Target, a DUF5655 domain-containing protein: MVIADYFKSIENLLSNSKLIADKTIDFKEFSRDEGMVTGRLLFFGGFTLNFMEYILIEQQRPKYRFNLSDSKAKLIFRYDNASHHKEIPTFPHHKHLGTQVKPSEEVGLEEVISEIEIMILTESNRQC

Starting binder, a 63-residue minibinder: DEKIELYKSIYKFAIKNGYYKLASALEYGLKNYEKAIKDPNFSEEDKDFFFDLMEELVKYNLQ

Folding the sequences together gives this model.
């Protein structure tokens, strides 16, 4: 697999989502096996995901960040693997929820989108 | 803290000395940092992430 195959898989993932209202995606190829994806996804309900992934195809993804905000621009959660929460068992992978830092396995864009869509659908059902 | 100026200096070094893969990677990382700092939710966590990213870009693109 090369980085272009990964980028195409991201495009397919986003085109299959029914709850994404708007998207801005930037793909940068550094080499055949290395690149970055940055993006902003607006979901129905006013939720915005800002994300970045740095990918080495034959290695673990070195860096990623997924920030979800509500319609008031308040941060709901963050997933990232920045190297400054060494105390958690899943270091460097962690989740920010409110003011808490929690253990988290490595996550990808598909898992994060699924989590967001479940949250939106759950919130919609409660209001009905 | 002026770590961003360090990476700008490394970018200029890369251009001057023919490390064009490194220069391209750092240019993209710096461009994304400049966009990110305009976000009102930009935090110390975000700053740490971008400096980790720049470090990794240097590590894997030294050519």
């Amino acid at each position: 697999m090369v980085i272009a195959d990964y980028f195409k898989s991201i495009e397919n993932l986003l085109s299959n989502s029914k709850l994404i209202a708007d998207k801005t995606i930037d793909f940068k190829e550094f080499s055949r096996d290395e690149g970055m994806v940055t993006g902003r996804l607006l979901f129905f309900g006013g939720f915005t995901l800002n994300f970045m992934e740095y990918i080495l195809i034959e290695q673990q993804r070195p860096k990623y960040r997924f920030n979800l905000s509500d319609s008031k621009a308040k941060l709901i959660f963050r997933y990232d693997n920045a190297s400054h929460h060494k105390e958690i068992p899943t270091f460097p992978h962690h989740k920010h929820l409110g003011t808490q830092v929690k253990p988290s396995e490595e996550v990808g864009l598909e898992e994060v989108i699924s989590e967001i869509e479940i949250m939106i659908l759950t919130e919609s059902n409660r209001q009905c | 803290d002026e770590k961003i100026e360090l990476y700008k200096s490394i970018y200029k070094f890369a251009i001057k000395n023919g490390y064009y893969k490194l220069a391209s990677a750092l240019e993209y990382g710096l461009k994304n940092y400049e966009k990110a700092i305009k976000d009102p939710n930009f935090s110390e966590e975000d700053k740490d992430f971008f400096f980790d990213l720049m470090e990794e870009l240097v590590k894997y693109n030294l050519q």

The binder's second and third helices lie against the target's strands. There the target offers a hydrophobic patch (Phe30, Met36, Met52, Tyr54), a basic stretch (Lys63, Arg65, Arg78) and a neighbouring loop carrying His84 and His85. All structures and outcomes here are computed predictions, untested by experiment. Each design modifies the incumbent, the best binder so far, and is compared with it.

## Design 1: D46N/D48E

The way I see it, D46N/D48E is a large predicted loss for binding. In the starting binder, Asp46 forms salt bridges with target Arg65 and Arg78 and a hydrogen bond with Asn67, while Asp48 touches target His84. The variant cannot be placed reliably. Losing the charge at 46 is a plausible cause, though neither change is tested alone.

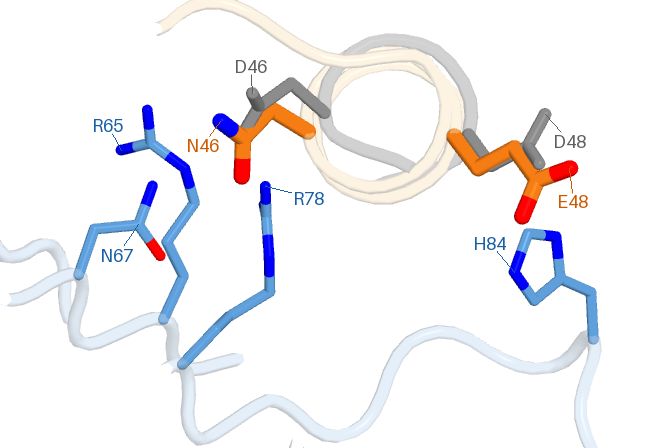
D46N/D48E overlaid on the incumbent's pose near target Arg65, Arg78 and His84, with old side chains gray, new ones orange and target residues blue. The close-ups each come from a single predicted structure, whose polar contacts are dashed; some don't hold up in repeat predictions, and the text doesn't count them.

## Design 2: D52T

If D52T is engineered into this binder, the target is expected to find it an unchanged partner. Binder Asp52 pairs with target Lys63 and hydrogen-bonds to Ser83. Threonine keeps only a hydrogen bond to Lys63, so the salt bridge seems dispensable. The incumbent stays.

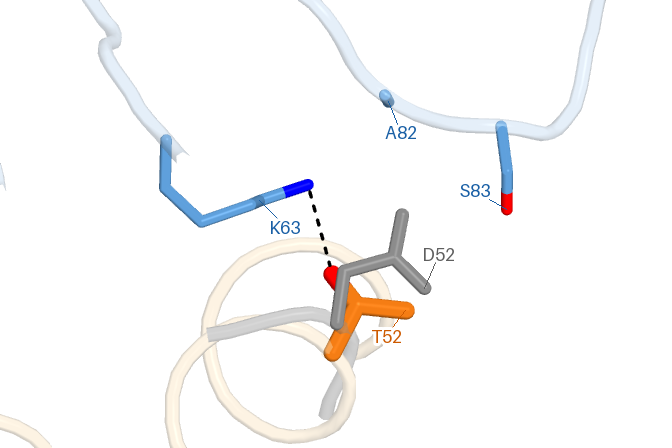
D52T with target Lys63, Ala82 and Ser83.

## Design 3: E45R

For E45R, the model expects binding to hold. Binder Glu45 hydrogen-bonds to target His84, His85 and His96 but sits near the like-charged Asp80. Arginine keeps only the His85 bond, perhaps offsetting lost contacts by removing that repulsion. Glu45 is retained.

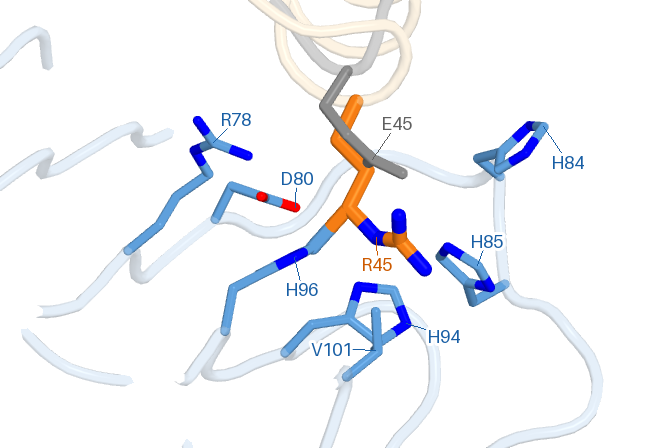
E45R with target Asp80, His84, His85 and His96.

## Design 4: Y28I

With Y28I, predicted binding worsens sharply. Binder Tyr28 rests against target Lys28, Phe30 and Met36 and hydrogen-bonds to Asp26 and Thr38. Isoleucine has neither the broad ring nor the hydroxyl, which may be why no dependable binding mode emerges.

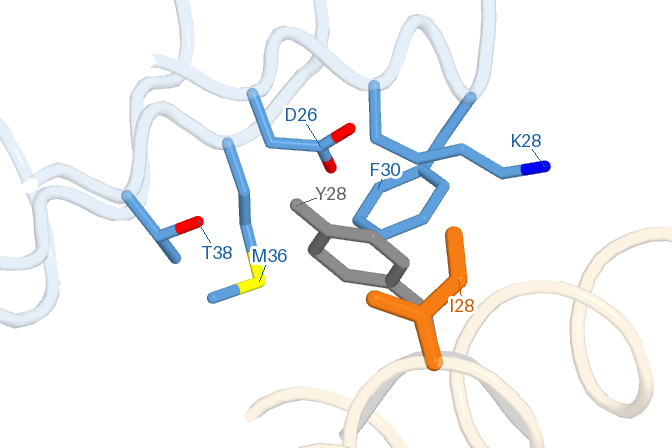
Y28I overlaid on the incumbent's pose near target Asp26, Phe30, Met36 and Thr38.

## Design 5: N32S/E45R

As a result of N32S/E45R, much predicted affinity is lost, and the binder's position becomes uncertain. E45R alone is neutral, so suspicion falls on N32S or the combination. Binder Asn32 leans on target Met52, which the shorter serine may not reach.

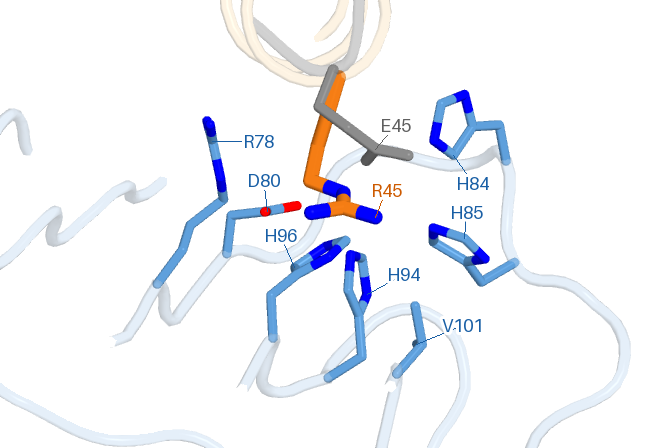
E45R overlaid on the incumbent's pose near target Asp80, His84, His85 and His96.

## Design 6: D48L/N61H

The way I see it, D48L/N61H is a predicted gain for binding. Binder Leu48 gives up aspartate's hydrogen bond to target His84 but still lies against it. Binder His61 keeps asparagine's bond to target Glu34 and adds packing there, dropping the bond to Tyr54. Elsewhere, binder Lys21 loses its salt bridge to Glu34. Better surface contact at either changed position could explain the gain, and the pair becomes the incumbent.

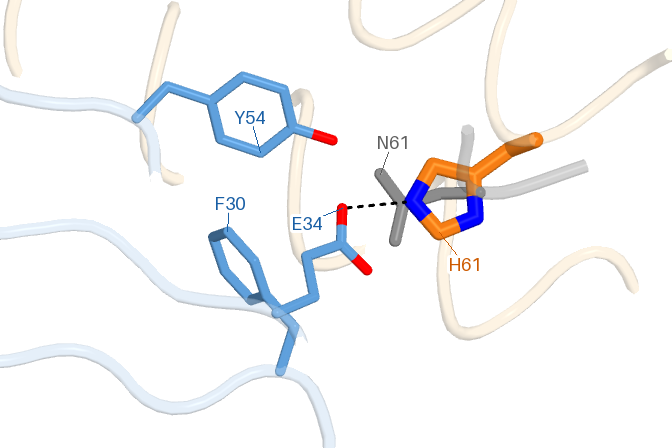
N61H with target Phe30, Glu34 and Tyr54.

## Design 7: Y28I/F50D

If Y28I/F50D is engineered into this binder, the target should find it a much looser partner, according to the model. Binder Ile28 still touches the hydrophobic patch but cannot hydrogen-bond to target Asp26 or Thr38. Binder Asp50 trades phenylalanine's packing against target Met52 and Arg65 for a salt bridge with Arg65. That bridge does not rescue a change already damaging alone.

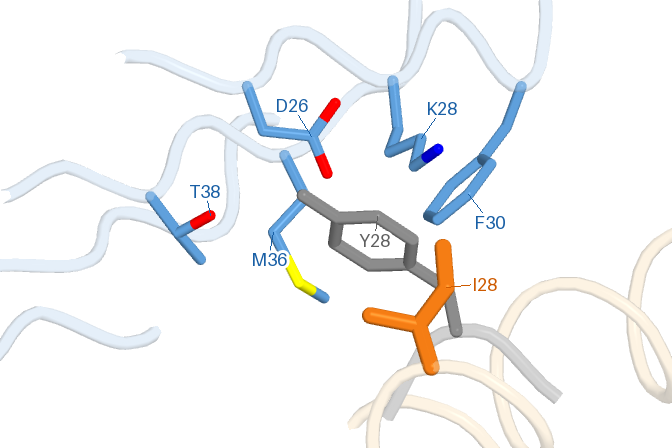
Y28I with target Asp26, Lys28, Phe30, Met36 and Thr38.

## Design 8: S24P/Y28K/D52N/H61V

For S24P/Y28K/D52N/H61V, the model expects binding to fall steeply, and it finds no convincing arrangement. The binder loses Tyr28's ring, Asp52's charge beside target Lys63 and His61's ability to hydrogen-bond to target Glu34. Proline may also distort the second helix. Blame cannot be apportioned.

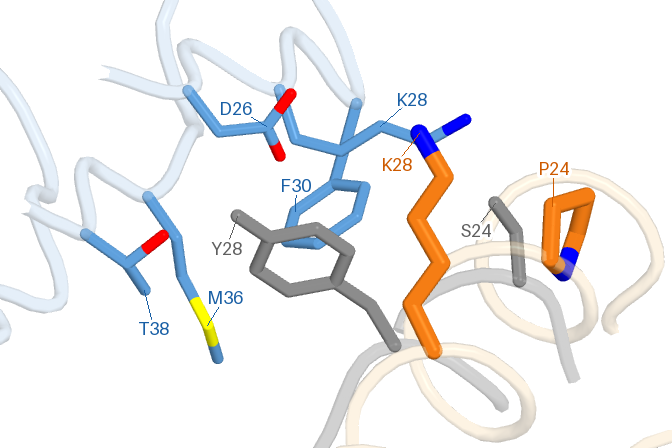
Y28K/S24P overlaid on the incumbent's pose near target Asp26, Lys28 and Phe30.

## Design 9: F49Y

With F49Y, predicted binding worsens greatly. Binder Phe49 nestles against target Met52, Lys63, Tyr64 and Arg65. An added hydroxyl may be hard to accommodate with these binder neighbours, but the variant gives no trustworthy structure to show why.

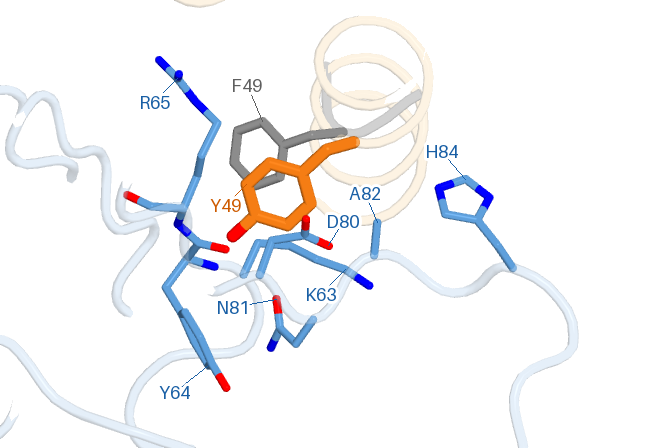
F49Y overlaid on the incumbent's pose near target Lys63, Tyr64 and Arg65.

## Design 10: K21I

As a result of K21I, predicted affinity is gained. Binder Lys21, now without its salt bridge, only grazes target Ser31. Isoleucine packs against target Phe30, while binder Tyr28 and Leu53 gain contact with target Met52. Replacing an idle charge with a hydrophobic side chain probably suits this aromatic surface. This design becomes the incumbent.

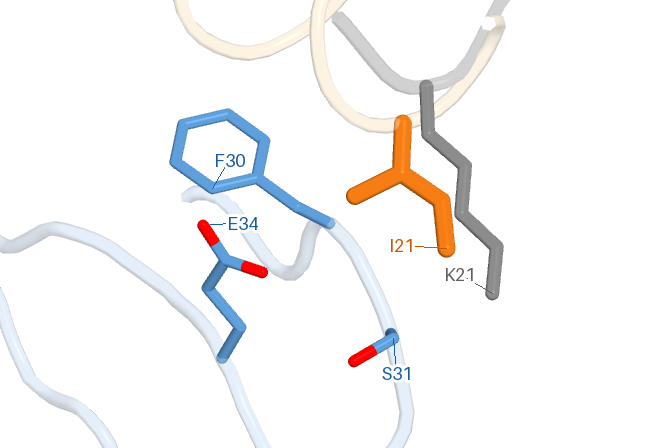
K21I with target Phe30, Ser31 and Glu34.

## Design 11: Y60A/H61Y

The way I see it, Y60A/H61Y is a large predicted loss for binding. Binder Tyr60 covers target Leu56, which alanine scarcely reaches. Binder Tyr61 makes no lasting contact, whereas histidine engages target Glu34. Both changes loosen the end of the third helix from the target, so either could be responsible.

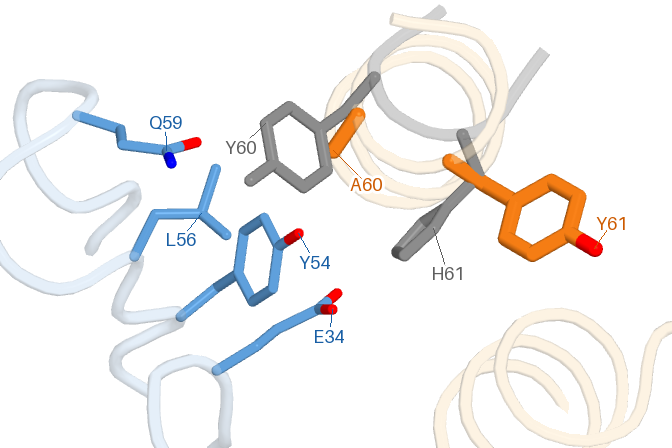
Y60A/H61Y with target Glu34, Tyr54, Leu56 and Gln59.

## Design 12: S24V/Y28L

If S24V/Y28L is engineered into this binder, the target is predicted to find it a looser partner. Binder Val24 settles against target Phe30, which serine only brushes. Binder Leu28, however, retains just target Lys28 and Phe30, losing tyrosine's hydrogen bonds and its reach to Met36 and Met52. Hydrophobicity alone seems insufficient at 28.

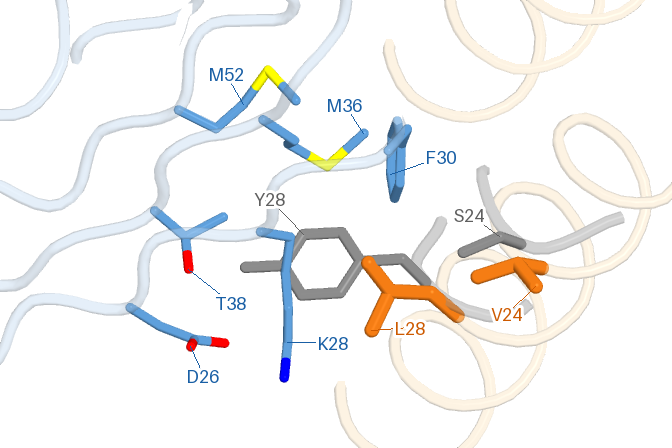
Y28L/S24V with target Asp26, Lys28, Phe30, Met36 and Met52.

## Design 13: G29V/D39A/N41M/L57M

For G29V/D39A/N41M/L57M, the model expects binding to rise. In the binder's loop, Met41 exchanges asparagine's hydrogen bond to the backbone of target Ala73 for packing against Ser69 and Ala73. Binder Met57, like leucine, contacts target Met36 and Tyr54. Binder Val29 just brushes Met36 and Ala39 has no persistent contact, though replacing glycine might steady the helix. No change is isolated, and all enter the new incumbent.

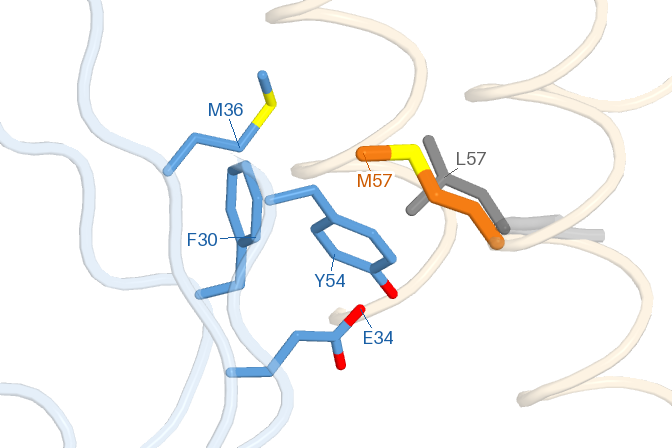
L57M with target Phe30, Glu34, Met36 and Tyr54.

## Design 14: D46K/L48D

With D46K/L48D, predicted binding worsens drastically, leaving no credible complex. Binder Lys46 would put a positive charge where aspartate pairs with target Arg65 and Arg78. L48D merely restores the starting residue beside target His84, so the charge reversal is the likelier culprit.

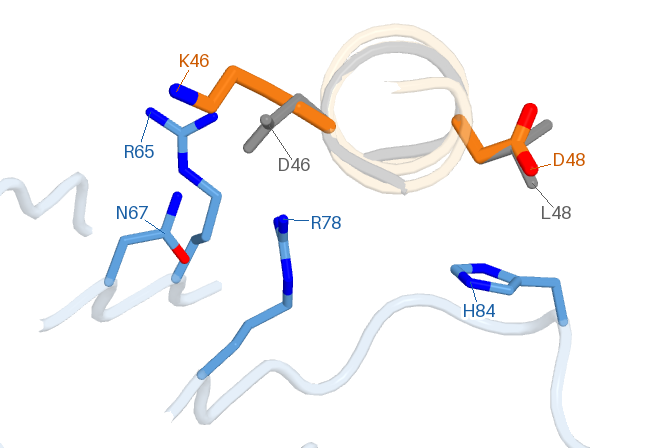
D46K/L48D overlaid on the incumbent's pose near target Arg65, Asn67, Arg78 and His84.

## Design 15: A25M/L48I

As a result of A25M/L48I, predicted affinity is lost. Binder Met25 keeps alanine's contact with target Phe30 and reaches Glu34, but binder Ile21 comes off Phe30 and Leu53 off target Met36. Binder Ile48 still touches target His84. Crowding at 25 is one possible explanation, although isoleucine also suits helices less well than leucine.

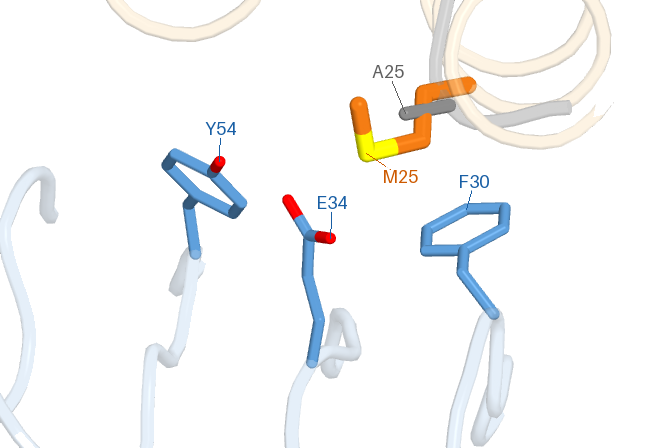
A25M with target Phe30, Glu34 and Tyr54.

## Design 16: M41L

The way I see it, M41L is a non-event for predicted binding. Binder Leu41 keeps methionine's contact with target Ala73 and loses Ser69, which apparently contributes little. Met41 stays.

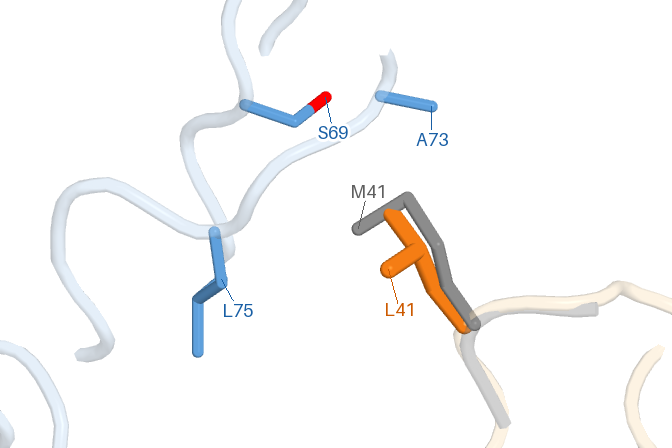
M41L with target Ser69, Ala73 and Leu75.

## Design 17: E45K

If E45K is engineered into this binder, the target is expected to find it a looser partner. Binder Lys45 abandons glutamate's contacts with target His85 and His96, leaving a backbone hydrogen bond with Arg78. Positive charge alone is an unlikely explanation, since arginine is tolerated in an earlier background. Arginine's retained bond to His85 may be the difference.

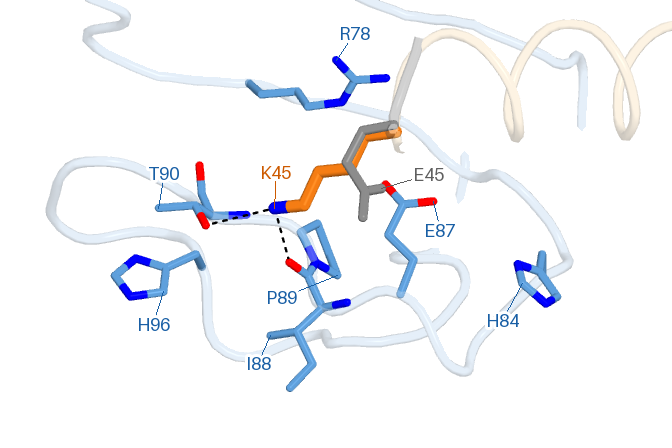
E45K with target Arg78, His84 and His96.

## Design 18: M41I/L48H/F49Y/L53V

For M41I/L48H/F49Y/L53V, the model expects binding to hold. Binder Ile41 still touches target Ala73, His48 stays against target His84, and Val53 preserves leucine's contacts with target Met36, Tyr54 and Lys63. Binder Tyr49 keeps phenylalanine's packing and hydrogen-bonds to the backbone of target Met52 and Lys63. F49Y is very costly alone in design 9, so context matters; perhaps the smaller Val53 makes room. The incumbent stands.

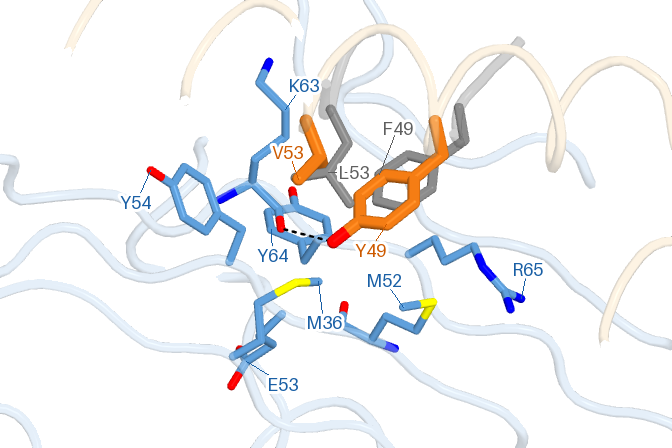
F49Y/L53V with target Met36, Met52, Tyr54, Lys63 and Arg65.

## Design 19: M41L/E45D

With M41L/E45D, predicted binding holds. Binder Leu41 again touches target Ala73 without Ser69. Binder Asp45 swaps glutamate's bond to target His85 for bonds to His84 and His96 and also contacts Arg78. The histidine cluster seems to accept several arrangements, and neither change is kept.

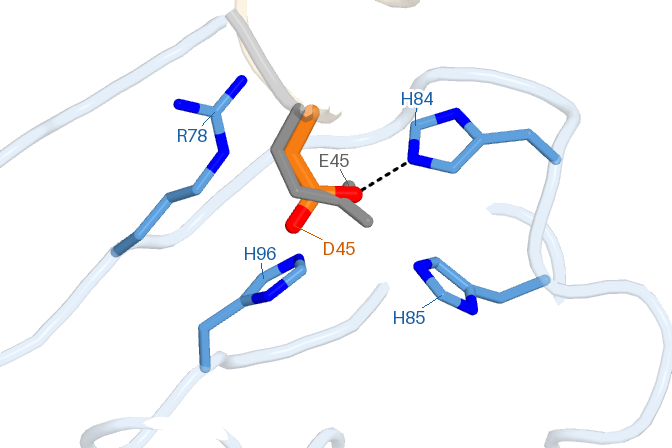
E45D with target Arg78, His84, His85 and His96.

## What the target wants

The best binder is design 13, which carries K21I/G29V/D39A/N41M/D48L/L57M/N61H and is predicted to bind far better than the start, with a confidently modelled interface.

Its sequence: DEKIELYKSIYKFAIKNGYYILASALEYVLKNYEKAIKAPMFSEEDKLFFFDLMEEMVKYHLQ

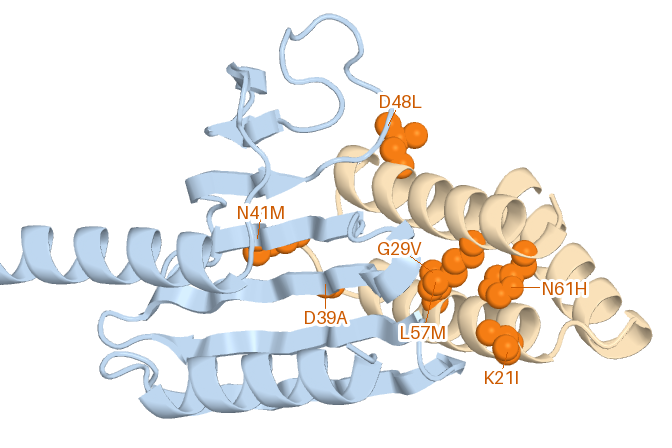
The final complex, with the target pale blue, the binder pale orange and side chains that differ from the start as orange spheres.

The predictions favor keeping binder Tyr28, whose ring covers the hydrophobic patch while it hydrogen-bonds to target Asp26 and Thr38. They also favor Asp46 facing target Arg65 and Arg78, although it is only ever changed in combination. Phenylalanine is the safer choice at 49, where tyrosine depends on context.

Around these, the predictions favor hydrophobic binder residues: Ile21 and a small Ala25 against target Phe30, Phe50 against Met52, and Leu53 and Met57 over Met36 and Tyr54. Binder Asn32, Tyr60 and His61 appear worth keeping, and Met41 and Leu48 belong to improved designs, but none has its contribution isolated. Binder positions 41 and 52 tolerate some variation, as does 45 when it still hydrogen-bonds to a target histidine.

The changes to avoid, as modelled, are aliphatic or charged replacements for Tyr28, loss of the negative charge at 46, lysine at 45, and stripping the contacts at 60 and 61 together.